Recognition of a BrnT family toxin by an antibody Fv

The target was a BrnT family toxin from Pseudomonadota: MDYIKKKEFEWDEDKNSKCKKLRGFQFKDITNAFLDPHRCITPDTRHDYGEERFELLAKHDEILFVVIYTFREEAIRIISARKANEREKKRYKNHAHYG

The starting binder was an antibody Fv: VH: QVQLQESGPGLVKPSETLSLTCTVSGGSISSSYLFWGWIRQPPGKGLEWIGSIHYSGFTLYNPSLKSRVTISVDTSKNQFSLKMNSMTAADTAVYYCARIEILRGSSGGFPFTEPIDYWGQGTLVTVSS VL: QSALTQPPSVSGAPGQRVAISCTGSSAKYFFYNSVHWYQQLPRTAPKLLIYGNDERASGVPDRFSGSQSGTSASLVITGLQPEDEADYFCQSDNIVSRAVVFGTGTKVTVL

The site included the target's helical Phe34 and Leu35, a loop bearing Pro37, His38 and Arg39, a largely hydrophobic strand surface around Ile41, Phe54 and Phe71, and the tail ending at Gly99. Binder residues are labelled HC (heavy chain) or LC (light chain) and numbered sequentially along each chain. All structures, and all gains or losses in binding, were computed rather than measured. Each step modified the template, the best design up to that point.

Step 1 combined HC E114D with LC I95L. HC Glu114, in CDR-H3, formed a salt bridge with target Arg39, and LC Ile95, in CDR-L3, lay against target Phe71. Predicted binding was far weaker. The variant could not be placed reliably on the target, and this step alone could not apportion the loss.

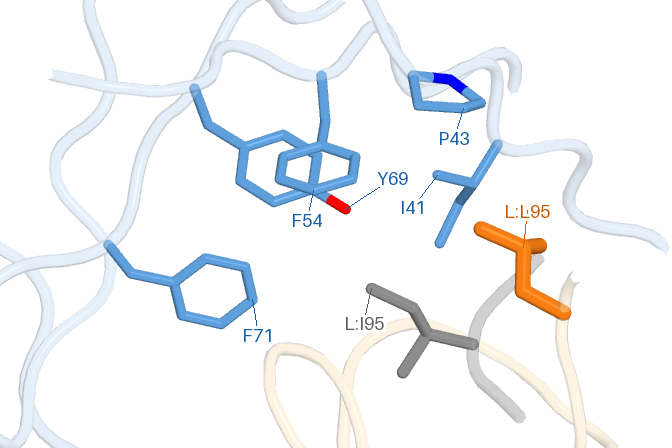
LC I95L overlaid on the earlier pose near target Ile41, Phe54 and Phe71, with the old side chain gray, the new one orange and target residues blue. These views use one predicted model apiece and draw its polar contacts as dashes; the text follows the consensus of the predictions, so the two can differ.

Step 2 made HC E114D alone, shortening the partner of target Arg39 by one methylene. This was predicted to diminish binding sharply, again without a dependable pose. Aspartate retains the charge, so the salt bridge probably needed the reach of glutamate. The mutation could account for step 1 by itself, leaving the effect of LC I95L unknown.

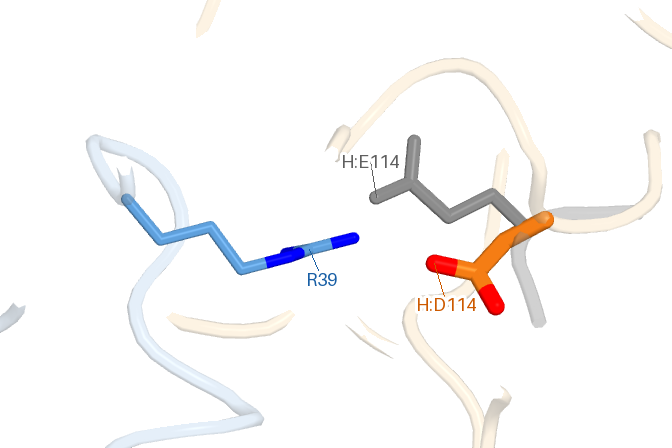
HC E114D overlaid on the earlier pose beside target Arg39.

Step 3 introduced LC Y32L in CDR-L1, where the tyrosine hydrogen-bonded to target Glu52 and rested against Glu52, Phe54 and Phe71. The variant was predicted to bind much more weakly. Its pose was uncertain, but leucine lacks both hydroxyl and aromatic ring, and either loss may have mattered.

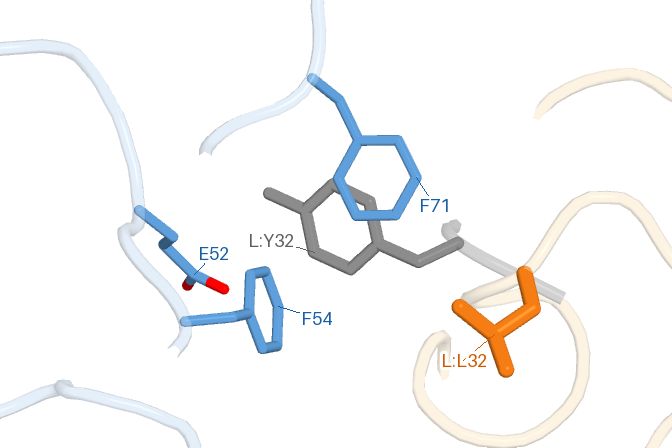
LC Y32L overlaid on the earlier pose near target Glu52, Phe54 and Phe71.

In step 4, HC I102K replaced a CDR-H3 isoleucine in contact with target Pro37. Predicted binding fell steeply, and no trustworthy complex emerged. A charged lysine was presumably ill suited to a nonpolar spot, particularly with target Arg39 nearby.

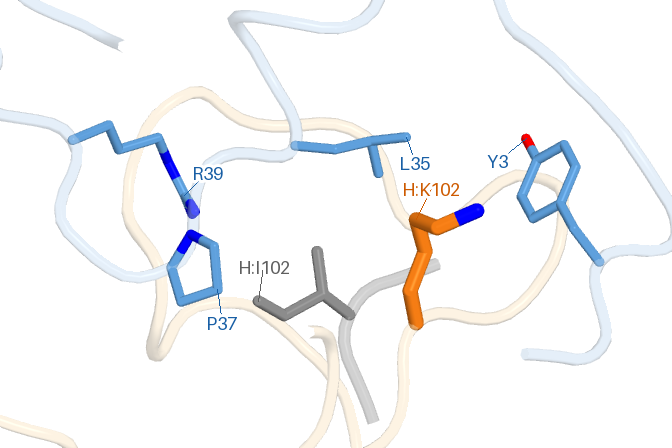
HC I102K overlaid on the earlier pose near target Leu35, Pro37 and Arg39.

Step 5 paired HC L60T with LC V96L. HC Leu60 only grazed target Gly99, as LC Val96 did target Ile41 and Pro43. The pair was predicted to diminish binding greatly. No pose was reliable, and such slight original contacts explained little. The starting design remained the template.

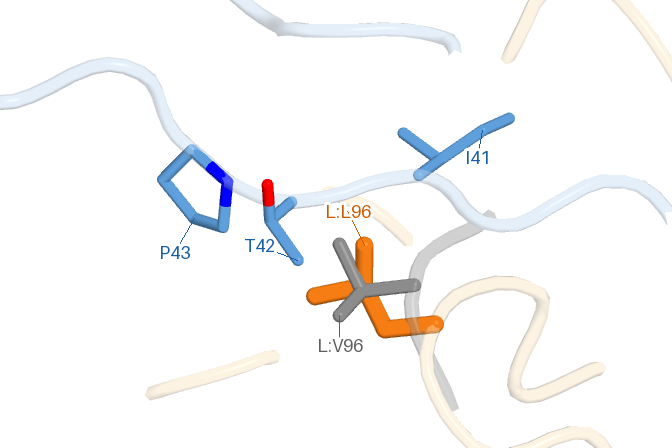
LC V96L near target Ile41, Thr42 and Pro43.

Step 6 made HC P111L in CDR-H3, where the proline lay against target Lys7, Phe9 and Ile76. Predicted binding was stronger, and the variant became the template. The pose shifted: the leucine met target Phe34, while HC Phe110 left Phe34 and Ile41. LC Lys28 gained contact with target Glu52, and LC Tyr29 with Phe54. Removing the proline may have let the loop, and with it the Fv, settle differently.

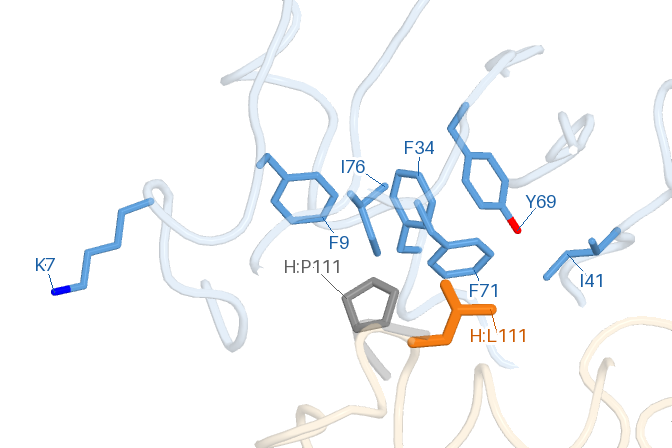
HC P111L among target Lys7, Phe9, Phe34 and Ile76.

Step 7 tested HC Y33R in CDR-H1, replacing a ring that rested on target Leu35. The variant was predicted to bind more weakly. Arginine scarcely reached Leu35, although LC Val96 gained contact with target Ile41. A flexible, charged side chain was probably a poorer cover for this hydrophobic residue.

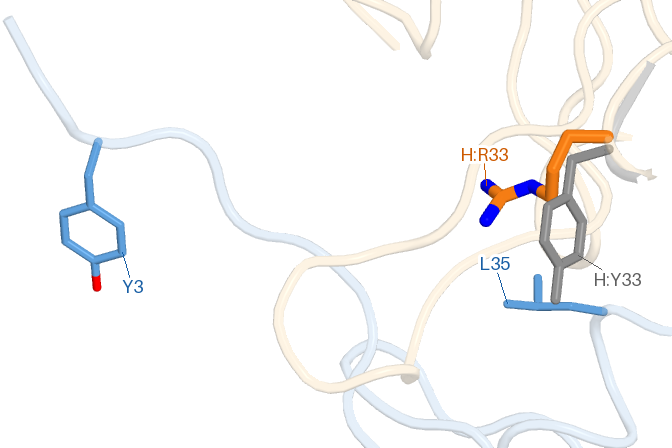
HC Y33R near target Tyr3 and Leu35.

In step 8, HC F112P replaced a CDR-H3 phenylalanine touching target Phe34, Leu35 and Arg39. The mutation was predicted to boost binding and was carried forward. Proline kept the Phe34 and Leu35 contacts, while LC Lys28 lost its packing and salt bridge with target Glu52. The contacts therefore did not explain the gain, though proline may have stiffened the loop in a favorable shape.

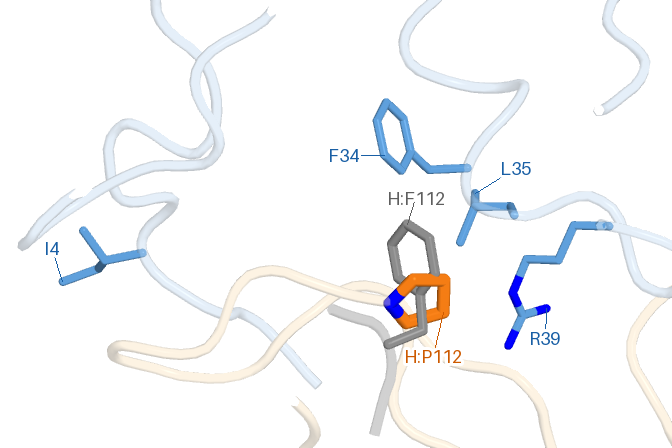
HC F112P beside target Phe34, Leu35 and Arg39.

Step 9, LC Y29F, removed the hydroxyl from a CDR-L1 tyrosine lying against target Pro43 and Phe54. Predicted binding was much weaker. The pose moved, the phenylalanine made no persistent target contact, and HC Arg104 no longer leaned on target Leu35. The tyrosine had shown no hydrogen bond to the target, so why its hydroxyl mattered was unclear.

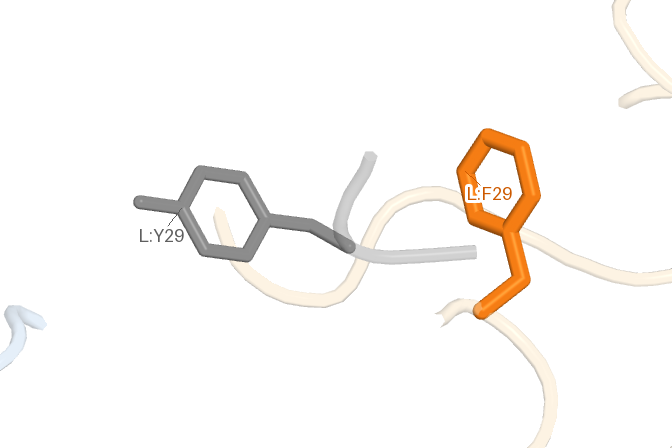
LC Y29F, with the old binder overlaid on the new pose and no target residue near enough to draw.

Step 10 joined HC Y61F with LC R98I. HC Tyr61 brushed target Gly99, while LC Arg98, in CDR-L3, hydrogen-bonded to the backbone of target Pro37 despite lying near the like-charged Arg39. The variant was predicted to bind far more weakly. HC Phe61 formed a main-chain hydrogen bond with Gly99 and HC Lys66 met target Tyr98, but LC Ile98 merely skimmed Gly99. The lost bond to Pro37 was a plausible cause, though neither mutation was isolated.

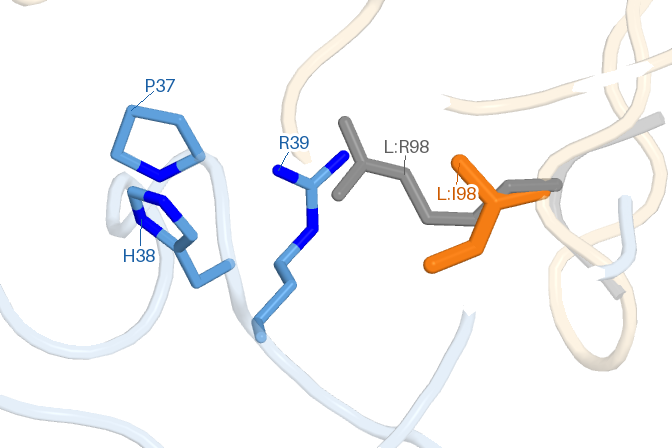
LC R98I near target Pro37, His38 and Arg39.

Step 11 made HC G105A/L111S in CDR-H3. The glycine lightly touched target Glu8, and the leucine by now nestled among target Phe34, Tyr69, Phe71 and Ile76. Predicted binding was essentially unchanged, and the template stood. Alanine held no lasting contact and serine only brushed Ile76; HC Phe110 left target Glu74, and LC Arg98 packed against target Arg39. Unless the alanine compensated, step 6 may have owed more to losing proline than to gaining leucine.

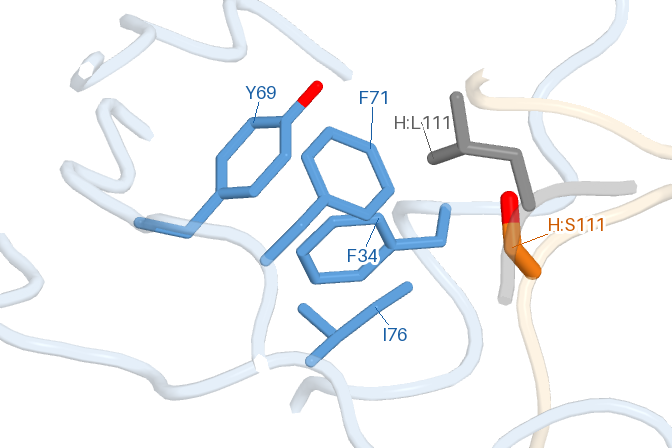
HC L111S near target Phe34, Tyr69, Phe71 and Ile76.

Step 12 introduced LC V96I, enlarging a CDR-L3 valine that touched target Pro43. Predicted binding stayed about level, and the mutation was not retained. Isoleucine spread across target Ile41, Thr42, Pro43 and Phe54, but the broader contact brought no evident benefit.

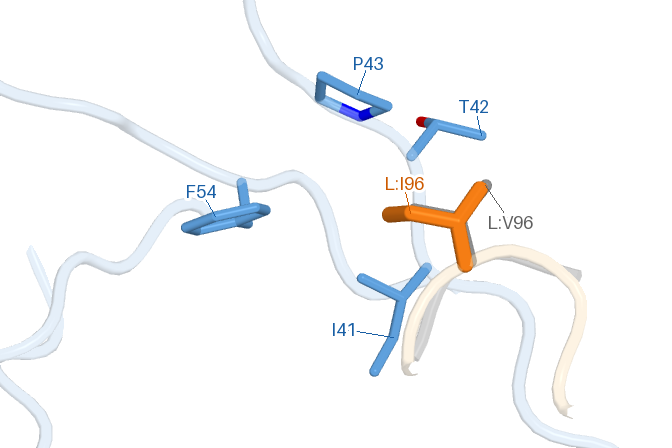
LC V96I beside target Ile41, Thr42, Pro43 and Phe54.

Step 13 combined HC S56D with LC V96I. The serine, in CDR-H2, hydrogen-bonded to target His38, and the valine touched target Pro43. This variant was predicted to bind more tightly, and both mutations entered the template. Aspartate preserved the His38 bond, isoleucine made the same contacts as in step 12, and HC Ile102 additionally reached target Leu35. Because LC V96I alone had been neutral, the gain probably came from the aspartate or from the pairing. A carboxylate may be a better partner for histidine than a hydroxyl is.

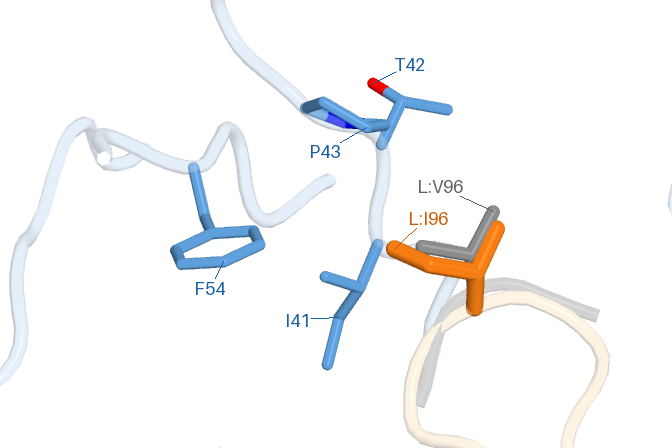
LC V96I against target Ile41, Thr42, Pro43 and Phe54.

Step 14 tested LC I95L/R98L. The isoleucine contacted target Phe54 and Phe71, while the arginine bonded to the target's Pro37 backbone and lay along Arg39. Predicted binding was far weaker. LC Leu95 kept both aromatic contacts and added target Ile41; LC Leu98 still touched Arg39 but could not supply the hydrogen bond. As in step 10, suspicion fell on the missing arginine, although the accompanying mutation could not be excluded.

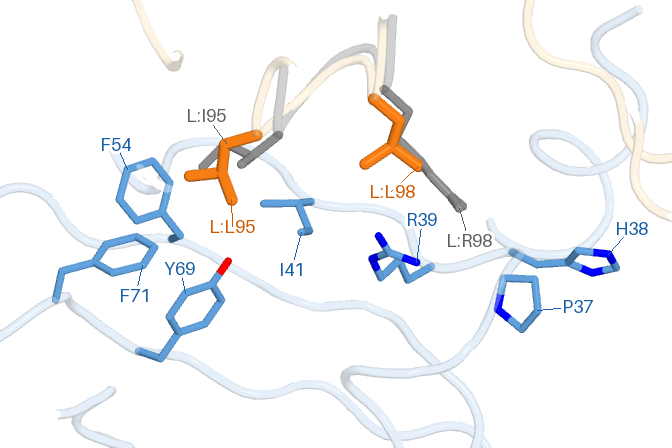
LC I95L/R98L near target Pro37, Arg39, Ile41, Phe54 and Phe71.

In step 15, HC D56Y replaced the aspartate bonded to target His38. It was predicted to diminish binding. Tyrosine found no stable contact and the pose shifted, breaking a main-chain hydrogen bond between HC Gly57 and target Gly99 and parting HC Ile102 from target Leu35. The ring was probably too large to bond with His38 as serine and aspartate had.

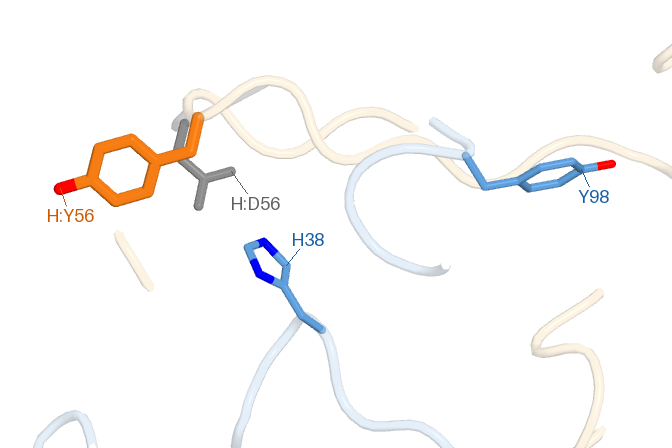
HC D56Y near target His38 and Tyr98.

The best design was that of step 13, carrying HC S56D/P111L/F112P and LC V96I. It had a confidently modelled interface and was predicted to bind far more tightly than the starting Fv. Its sequence was: VH: QVQLQESGPGLVKPSETLSLTCTVSGGSISSSYLFWGWIRQPPGKGLEWIGSIHYDGFTLYNPSLKSRVTISVDTSKNQFSLKMNSMTAADTAVYYCARIEILRGSSGGFLPTEPIDYWGQGTLVTVSS VL: QSALTQPPSVSGAPGQRVAISCTGSSAKYFFYNSVHWYQQLPRTAPKLLIYGNDERASGVPDRFSGSQSGTSASLVITGLQPEDEADYFCQSDNIISRAVVFGTGTKVTVL

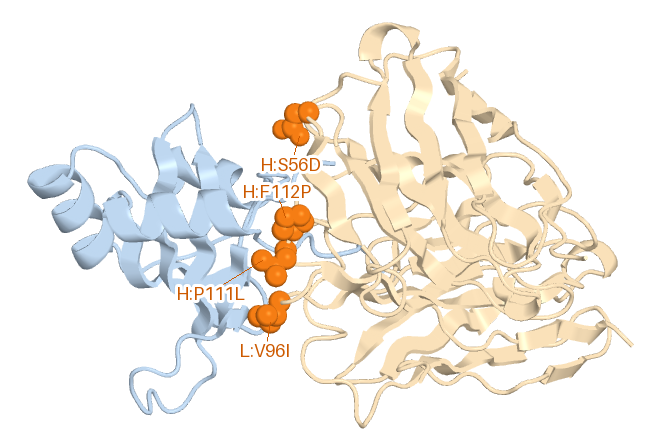
The final complex, with the target pale blue, the binder pale orange and side chains differing from the start as orange spheres.

For this target, the predictions favored nonpolar cover of Phe34, Leu35 and Pro37, shared among HC Tyr33, Ile102 and Pro112. On the strand surface they favored tyrosines at LC 29 and LC 32, the latter also bonding to target Glu52. Around the target's loop, they favored precisely placed polar groups: glutamate at HC 114 for Arg39, a short acceptor such as aspartate at HC 56 for His38 and, less certainly, arginine at LC 98 for the Pro37 backbone. In CDR-H3, proline was preferred at HC 112 and disfavored at HC 111, where leucine served and serine appeared tolerable. LC 96 accepted valine or isoleucine.

The predictions argued against positive charge at HC 33 or HC 102, bulk at HC 56, and even such conservative mutations as HC E114D and LC Y29F. Additional hydrophobic contact was by itself a poor guide to stronger predicted binding.